# Substitutions in an antibody Fv against a Serratia immunity protein

The target was a Serratia contact-dependent growth inhibition immunity protein, or possibly one domain of it: MMQEYPLLDNLMGGYFNQDADLISGSTELEGMIDYYLQGASENLLWGLLEEMNNFQIAHAADLDVAFAERYPSESDVSPVKEFLDIFRQRIKAKLA

The starting binder was an antibody Fv with these variable domains: VH: EVQLQESGPSLVKPSQTLSLTCSVTGDSITNGYWSWIRKFPGNKLEYMGYISGKGSTYYHPSLKSRISITRDTSKNQHYLQLSSVTTEDTATYYCANLHKGYWGEGTLVTVSA VL: DIVLTQSPATLSVTPGDSVSLSCRASQSVEDFLHWYQQKSHESPRLLIKYASELESGIPSRFSGSGSGTDFTLSINSVETEDFGMYFCQQSFFPPYTFGGGTKLEIK

Modelled complex:
Amino acid sequence: MMQEYPLLDNLMGGYFNQDADLISGSTELEGMIDYYLQGASENLLWGLLEEMNNFQIAHAADLDVAFAERYPSESDVSPVKEFLDIFRQRIKAKLA
Amino acid sequence: EVQLQESGPSLVKPSQTLSLTCSVTGDSITNGYWSWIRKFPGNKLEYMGYISGKGSTYYHPSLKSRISITRDTSKNQHYLQLSSVTTEDTATYYCANLHKGYWGEGTLVTVSA
Amino acid sequence: DIVLTQSPATLSVTPGDSVSLSCRASQSVEDFLHWYQQKSHESPRLLIKYASELESGIPSRFSGSGSGTDFTLSINSVETEDFGMYFCQQSFFPPYTFGGGTKLEIK
């Protein structure tokens, strides 16, 4: 529906939650991302790129606030722009 | 080697439906995003829409009432239908996977009475 | 829609010259800006992806730079096979859009 981000919701709820270090075996952002990527299909990753871009455009003026409101119980990844930048870079590298 | 090839009628009458097929070899259409792009006289390119490897679609808002992109995964083909065409739909039509840089050879479709 | 404006519309050069082609976006597309070459009666050929990543098989005389709204395609020492049309394309936000093109022609 309008403002739906099922892939981003799954990423945050399933992997970047309060147990993210236990899930990934890493306390570092890039290790958490790499753990997620090893199980992700090409279709999933292209879709996730699109959702991240759409979220950022829809919330350009208040990105950190909007992200925190959607994922209030998940990992704090602020600044969200940096989180998205790092994530998208690694997605693009894996898809290459 | 991945190859994309458009096929379909080169001449369509106004008010009819333009129907094209994209045949893909060397890669599966169940992976990635498969798009239609058209190039008008005067070299203007327009992105028309895509069908994803999972079958979801996106259509350019200006075409949304007239466009359909579908697929047959058993034939590894995807299809463009554009209804109610006018002479303004005269263009070279390409199928593509923009993420991977794959483009078909293009097919000129002329809409003329 | 995100509008991509290419300049100049035409570049007339002699083989061996170095050139720069401009693409400007109406709003930020980050680095989701790609460059294509299209010669007469051929399909577009991807040259540069994500503003600066040279596509496999593309000669190193091609390079891309920029981010956000201002992007440049550079060709160092133009060769005779380089003449044709060049388009930028953004994939940041749908509908994806193309620039109007720059024609590179022999002087």

Numbering runs sequentially along each chain shown and follows no antibody scheme. All structures and outcomes here were predicted computationally, and none was checked by experiment.

The site lay on a helical surface of the target. The heavy chain met target Glu42, Asn43, Trp46, Gly47 and Glu50. The light chain covered target Asn53, Asn54, Gln56 and Ile57 and reached the basic residues Lys81, Arg88 and Lys92.

## 1. Light-chain positions 92 and 94

For the light-chain p.Phe92Gln + p.Pro94Thr variant, predicted affinity fell sharply relative to the starting design. In CDR-L3, Phe92 had rested against target Asn53 and Ile57, with a backbone hydrogen bond to Asn53, while Pro94 had grazed target Glu50 and Asn54. The variant could not be placed reliably on the target. Lost aromatic packing was a plausible cause, but removing proline may also have loosened the loop.

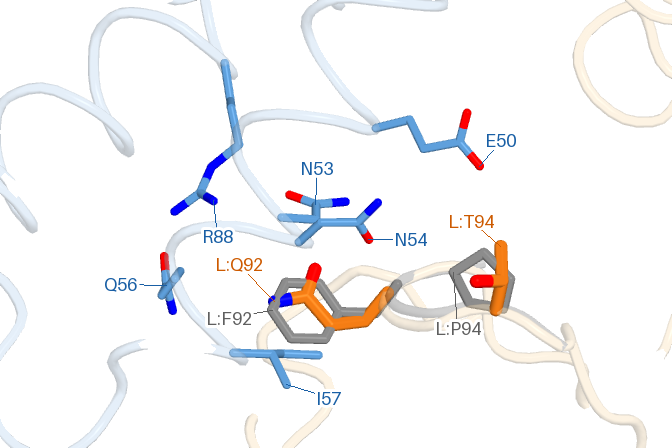
Light-chain p.Phe92Gln + p.Pro94Thr overlaid on the earlier pose, with old side chains gray, new ones orange, and target residues, including Asn53 and Ile57, blue. Each close-up shows one of several predicted models, with close polar atoms joined by dashes; the text follows the consensus of the predictions, so the two can differ.

## 2. Heavy-chain position 99 and light-chain position 91

I'd call heavy-chain p.His99Ile + light-chain p.Ser91Trp a severe loss for predicted binding. His99 in CDR-H3 had leaned on target Trp46, and Ser91 in CDR-L3 had just reached target Asn53. No dependable binding arrangement emerged. Losing a flat ring beside Trp46 or crowding a bulky indole into CDR-L3 could each have been responsible.

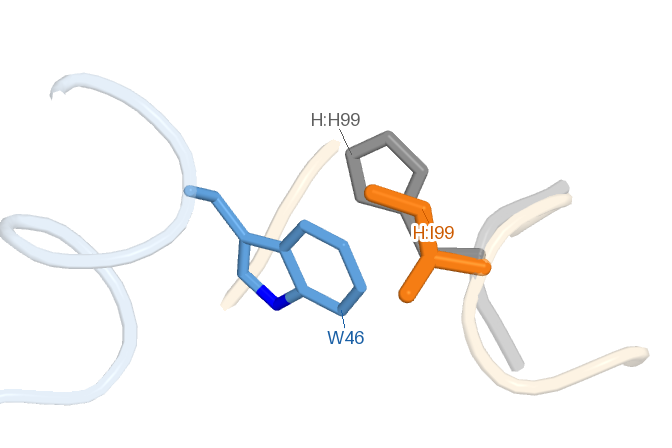
Heavy-chain p.His99Ile overlaid on the earlier pose beside target Trp46.

## 3. Heavy-chain position 30

The heavy-chain p.Thr30His substitution did not appreciably alter predicted affinity, so the starting design stayed. Both residues hydrogen-bonded to target Asn43 through the CDR-H1 backbone, which probably made the side chain unimportant. Heavy-chain Tyr33 gained a hydrogen bond to the Asn43 backbone without evident benefit.

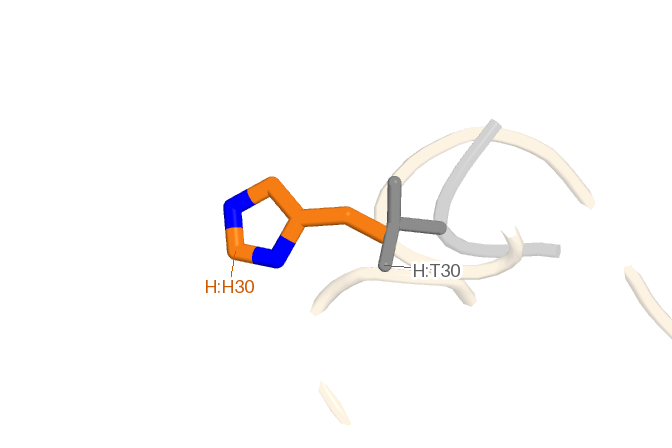
Heavy-chain p.Thr30His, with no target residue near enough to draw.

## 4. Heavy-chain position 54

For the heavy-chain p.Lys54Glu variant, predicted affinity rose greatly, making it the best design so far. This CDR-H2 residue lay against target Asn43 before and after. Elsewhere, heavy-chain Tyr50 and light-chain Pro94 settled against target Glu50, and light-chain Glu30 gained a salt bridge to target Arg88. Glu54 formed no salt bridge itself, so the charge reversal may have acted through longer-range electrostatics or a shift in how the Fv sat.

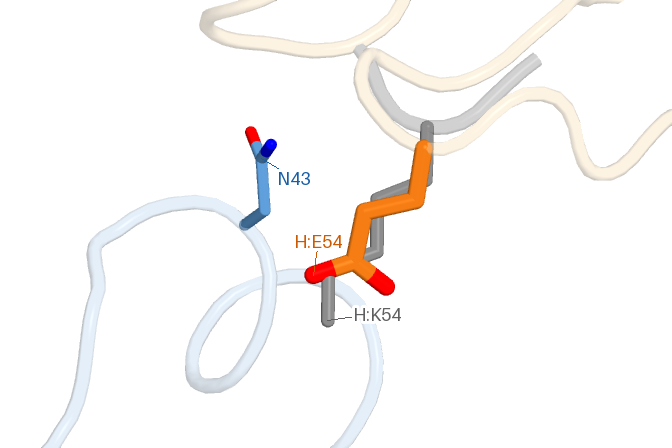
Heavy-chain p.Lys54Glu beside target Asn43.

## 5. Heavy-chain position 50

I'd call heavy-chain p.Tyr50Trp a loser for predicted binding. Tyr50 in CDR-H2 had both packed against and hydrogen-bonded to target Glu50, whereas tryptophan made no lasting contact. The newly gained contacts of light-chain Glu30 and Pro94 also disappeared. The larger ring probably could not put a hydrogen-bond donor where the tyrosine hydroxyl had been.

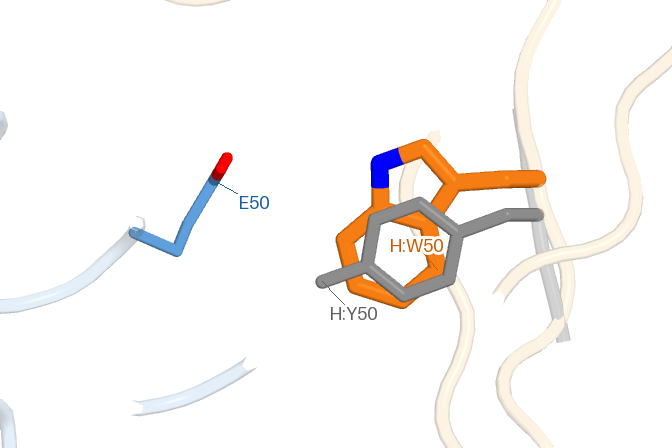
Heavy-chain p.Tyr50Trp beside target Glu50.

## 6. Heavy-chain position 54

The heavy-chain p.Glu54Gln substitution decreased predicted affinity. Glutamine still rested on target Asn43, but light-chain Pro94 lost its packing against target Glu50. Because glutamine is nearly glutamate's shape but neutral, the comparison suggested that the negative charge itself mattered.

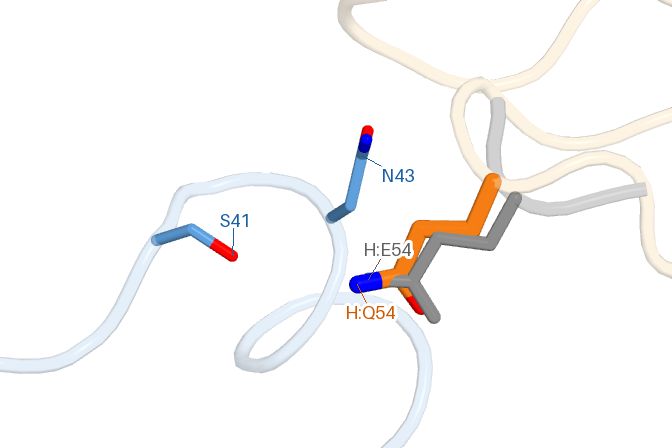
Heavy-chain p.Glu54Gln near target Ser41 and Asn43.

## 7. Heavy-chain position 98

For the heavy-chain p.Leu98Ile variant, predicted affinity stayed level, and leucine was retained. Neither isomer made a persistent target contact from this CDR-H3 position, consistent with the lack of effect.

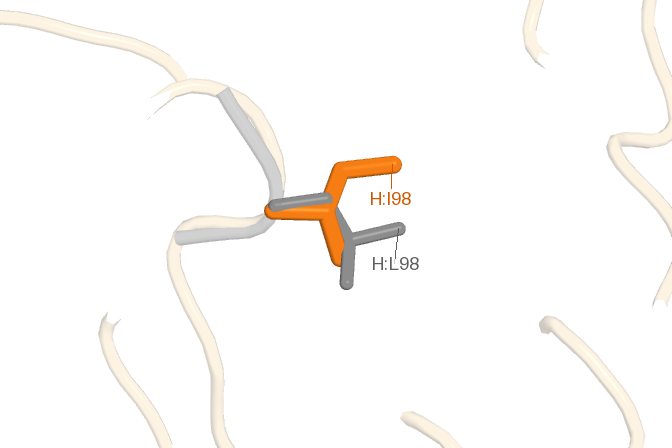
Heavy-chain p.Leu98Ile, with no target residue within drawing range.

## 8. Light-chain position 52

I'd call light-chain p.Ser52Thr neutral for predicted binding, and it was not kept. Threonine preserved the hydroxyl and added a methyl group in CDR-L2, but neither residue consistently reached the target.

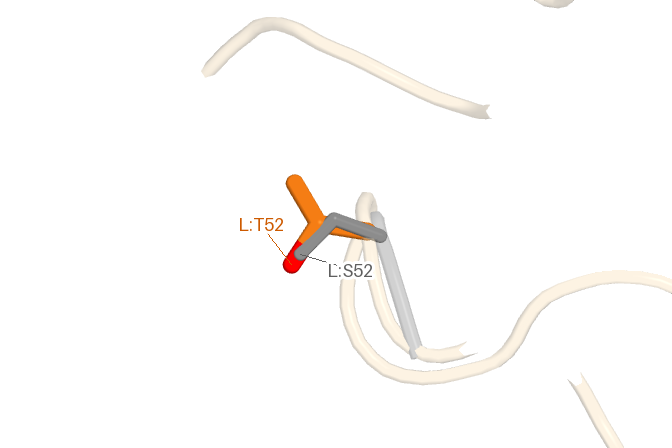
Light-chain p.Ser52Thr, with no target residue close enough to show.

## 9. Heavy-chain position 53 and light-chain position 27

Together, heavy-chain p.Gly53Val + light-chain p.Gln27Gly decreased predicted affinity. Val53 in CDR-H2 pressed against target Asn43, which glycine had only brushed, while position 27 in CDR-L1 lost its faint contact with target Ile57. Across the interface, light-chain Glu30 lost its salt bridge to target Arg88, light-chain Phe92 its hydrogen bond to target Asn53, and light-chain Phe93 its packing on target Asn54. The Fv may have shifted, through either substitution.

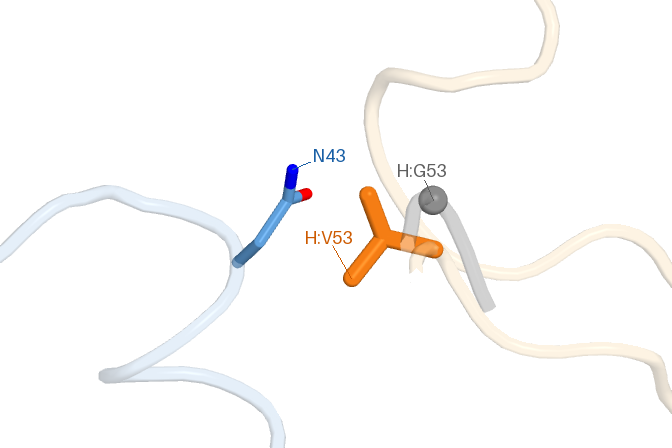
Heavy-chain p.Gly53Val beside target Asn43.

## 10. Heavy-chain positions 33 and 99, light-chain positions 50 and 96

For heavy-chain p.Tyr33Arg + p.His99Phe + light-chain p.Tyr50Trp + p.Tyr96Asp, predicted affinity stayed level, and the set was not adopted. Heavy-chain Arg33 in CDR-H1 traded tyrosine's hydrogen bonds to the backbone of target Asn43 and Gly47 for a salt bridge to target Glu50. Both new heavy-chain residues still lay against target Trp46, and light-chain Trp50 in CDR-L2 joined them while keeping contact with target Lys92. Light-chain Phe32 also reached target Leu49.

On the other hand, light-chain Asp96 in CDR-L3 lacked tyrosine's hydrogen bond to target Glu50, and the contacts gained in variant 4 were lost. Gains and losses may have cancelled.

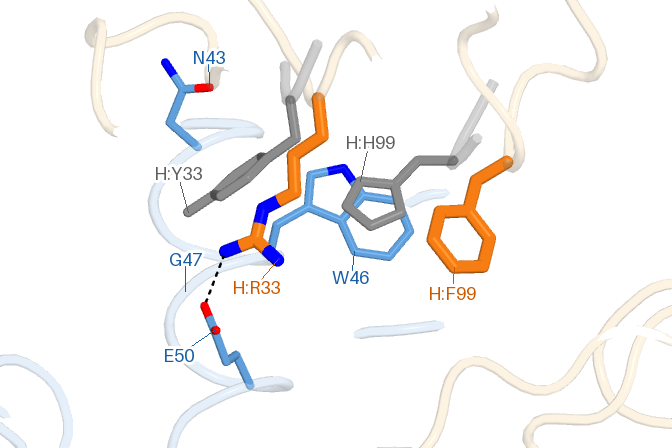
Heavy-chain p.Tyr33Arg + p.His99Phe near target Asn43, Trp46, Gly47 and Glu50.

## 11. Heavy-chain position 100 and light-chain positions 93, 94 and 96

I'd call heavy-chain p.Lys100Phe + light-chain p.Phe93Gly + p.Pro94Tyr + p.Tyr96Phe a major loss for predicted binding. Lys100 in CDR-H3 had formed a salt bridge with target Glu42. In CDR-L3, Phe93 had covered target Asn54 and Ile57, while Pro94 had packed against target Glu50 and Tyr96 had hydrogen-bonded to it. The variant's position on the target was uncertain. Removing polar partners of the target's glutamates could have been costly, but no single substitution could be blamed.

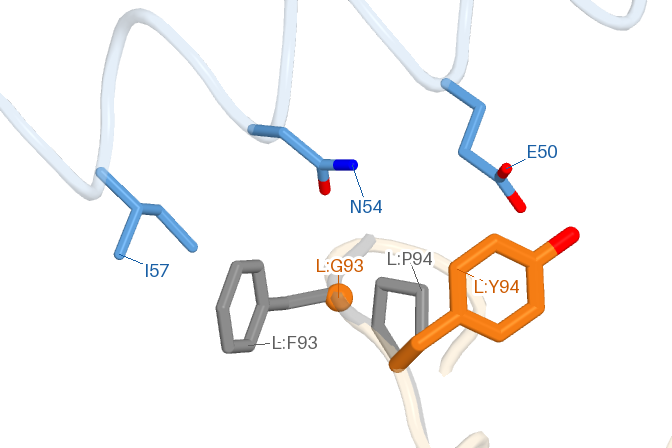
Light-chain p.Phe93Gly + p.Pro94Tyr overlaid on the earlier pose near target Glu50, Asn54 and Ile57.

## 12. Heavy-chain position 56

The heavy-chain p.Ser56Asn substitution left predicted affinity essentially unchanged and was not retained. One small polar residue replaced another in CDR-H2, and neither engaged the target steadily.

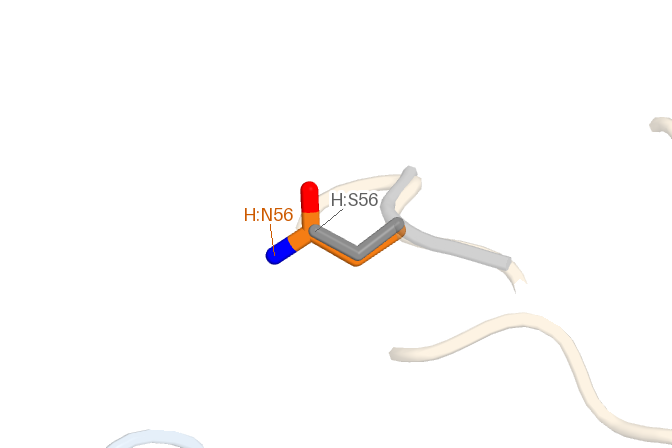
Heavy-chain p.Ser56Asn, with no target residue near enough to draw.

## 13. Heavy-chain position 53

For the heavy-chain p.Gly53Ser variant, predicted affinity fell relative to the best design so far, still variant 4. Like valine earlier, serine made closer contact with target Asn43. However, light-chain Glu30 lost its salt bridge to target Arg88, and light-chain Pro94 its packing on target Glu50. This isolated change suggested that the loop benefited from glycine's small size or backbone freedom.

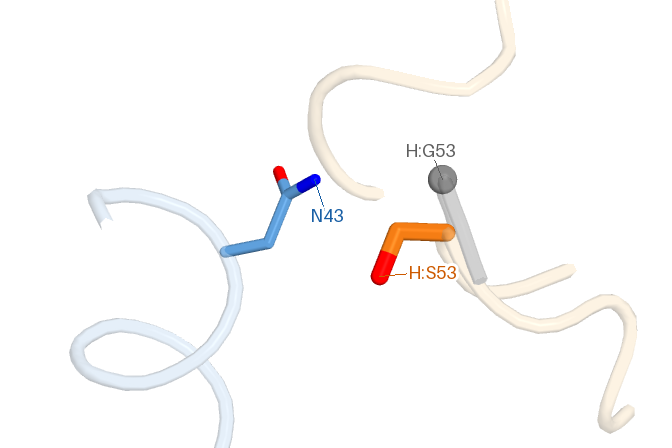
Heavy-chain p.Gly53Ser beside target Asn43.

## 14. Heavy-chain positions 31 and 52, light-chain positions 52 and 93

I'd call heavy-chain p.Asn31Leu + p.Ser52Asn + light-chain p.Ser52Thr + p.Phe93Gly a winner for predicted binding, and all four were carried forward. Heavy-chain Leu31 in CDR-H1 skimmed target Glu42 as well as Asn43, while position 52 in each chain remained without a stable contact. Light-chain Gly93 only grazed target Asn54 and Ile57, where phenylalanine had packed, but neighbouring Phe92 gained contact with target Gln56.

The contacts did not readily explain the improvement. Light-chain Glu30 and Pro94 again lost their holds on target Arg88 and Glu50, so those interactions were apparently dispensable despite vanishing in earlier setbacks.

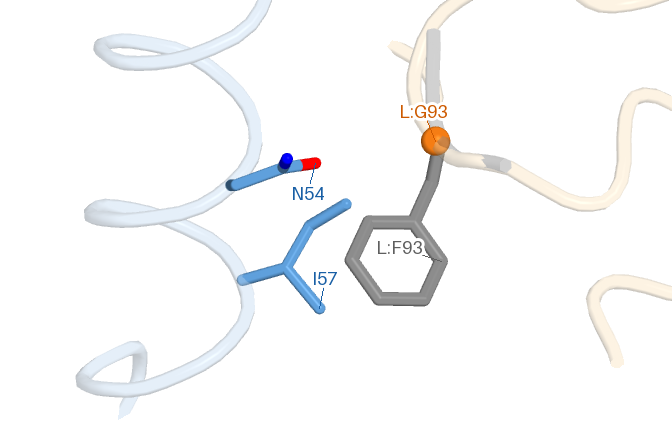
Light-chain p.Phe93Gly near target Asn54 and Ile57.

## 15. Heavy-chain position 98 and light-chain position 91

Together, heavy-chain p.Leu98Ile + light-chain p.Ser91Thr increased predicted affinity, and this became the best design so far. Ile98 still had no regular target contact, and Thr91, like serine, only brushed target Asn53. Light-chain Phe32, however, gained packing against target Leu49, so these beta-branched residues may have subtly reshaped the loops. Although Ile98 had been neutral alone, that was in a different background, and Thr91 could not be given sole credit.

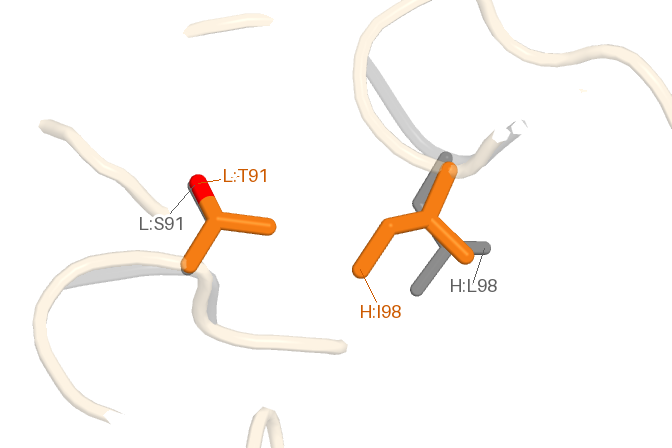
Heavy-chain p.Leu98Ile + light-chain p.Ser91Thr, with no target residue within drawing range.

## 16. Heavy-chain position 33 and light-chain positions 30, 31 and 92

For heavy-chain p.Tyr33Asn + light-chain p.Glu30Asn + p.Asp31Ile + p.Phe92His, predicted affinity fell steeply. Heavy-chain Tyr33 had been lying against target Trp46 and Glu50 and hydrogen-bonding to the latter. In CDR-L1, Glu30 had bonded to target Gln56 and Lys81, and Asp31 to target Lys92. Light-chain Phe92 had spanned target Asn53, Gln56 and Ile57. No trustworthy complex was obtained, plausibly because aromatic packing and salt bridges were disrupted at once.

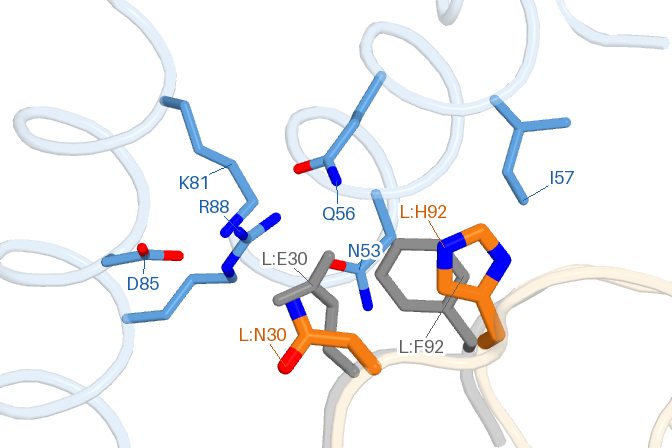
Light-chain p.Glu30Asn + p.Phe92His overlaid on the earlier pose near target Asn53, Gln56, Ile57, Lys81, Asp85 and Arg88.

## 17. Heavy-chain position 99

I'd call heavy-chain p.His99Arg a loser for predicted binding. Arginine kept the packing against target Trp46 and added a hydrogen bond to its backbone, but heavy-chain Tyr50 no longer packed against target Glu50. A compact ring may have suited this spot better than a long, flexible, charged side chain.

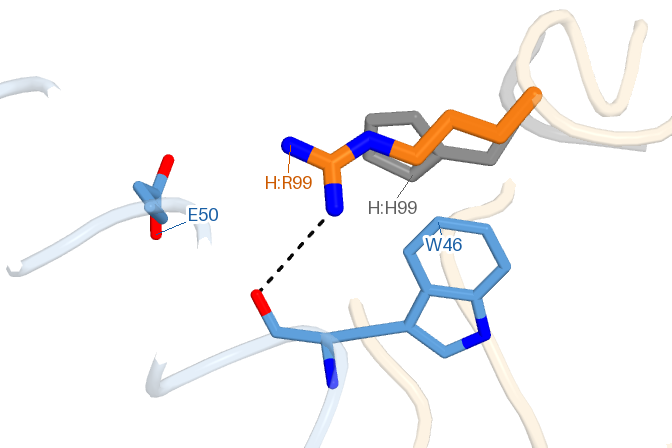
Heavy-chain p.His99Arg near target Trp46 and Glu50.

## 18. Light-chain position 93

The light-chain p.Gly93Val substitution did not noticeably alter predicted affinity, so glycine stayed. Valine sat against target Asn53, Asn54 and Ile57, and light-chain Pro94 regained contact with target Glu50. Meanwhile, heavy-chain Tyr33 let go of target Glu50, and light-chain Phe32 of target Asn53. Better local packing appeared to be offset elsewhere.

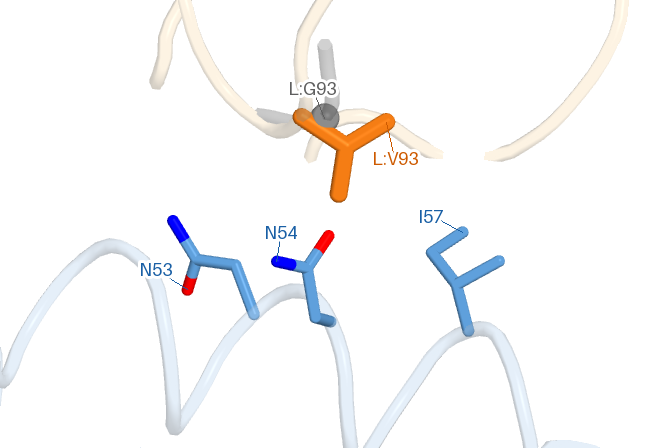
Light-chain p.Gly93Val near target Asn53, Asn54 and Ile57.

## The resulting design

Variant 15 was the overall best, with a confidently modelled interface and far better predicted binding than the start. It carried heavy-chain p.Asn31Leu + p.Ser52Asn + p.Lys54Glu + p.Leu98Ile and light-chain p.Ser52Thr + p.Ser91Thr + p.Phe93Gly.

Its sequence was: VH: EVQLQESGPSLVKPSQTLSLTCSVTGDSITLGYWSWIRKFPGNKLEYMGYINGEGSTYYHPSLKSRISITRDTSKNQHYLQLSSVTTEDTATYYCANIHKGYWGEGTLVTVSA VL: DIVLTQSPATLSVTPGDSVSLSCRASQSVEDFLHWYQQKSHESPRLLIKYATELESGIPSRFSGSGSGTDFTLSINSVETEDFGMYFCQQTFGPPYTFGGGTKLEIK

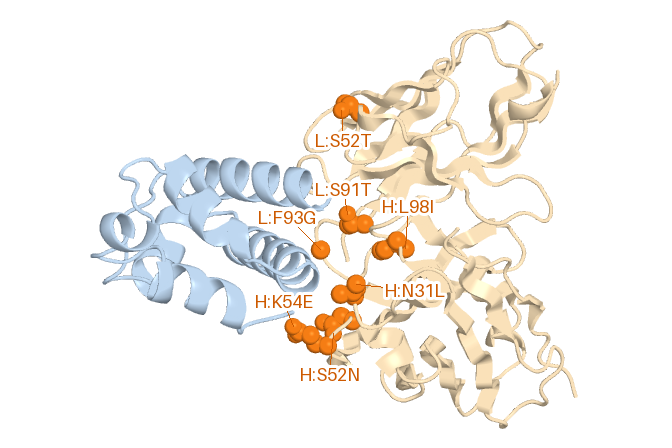
The whole final complex, with the target pale blue, the binder pale orange, and side chains that differ from the start as orange spheres.

## What this target wants from a binder

Around target Trp46 and Glu50, the predictions favored rings and hydrogen-bond donors. Heavy-chain Tyr33 and His99 lay against the tryptophan, while heavy-chain Tyr33 and Tyr50 and light-chain Tyr96 bonded to the glutamate. Light-chain Phe32 and Phe92 supplied aromatic packing from target Leu49 to Ile57. Complementary charges flanked them: heavy-chain Lys100 for target Glu42, and light-chain Glu30 and Asp31 for target Lys81 and Lys92. Most of these residues were never changed alone, so their individual importance remained an inference.

Near target Asn43, the predictions favored glycine at heavy-chain position 53 and, most clearly, glutamate at 54. Heavy-chain positions 30 and 56 and light-chain positions 52 and 93 tolerated the single substitutions tried. The changes to avoid were heavy-chain Trp50, Arg99, added bulk at 53 and lysine or glutamine at 54, along with combinations that removed light-chain Phe92, stripped the flanking charges, or paired heavy-chain Ile99 with light-chain Trp91.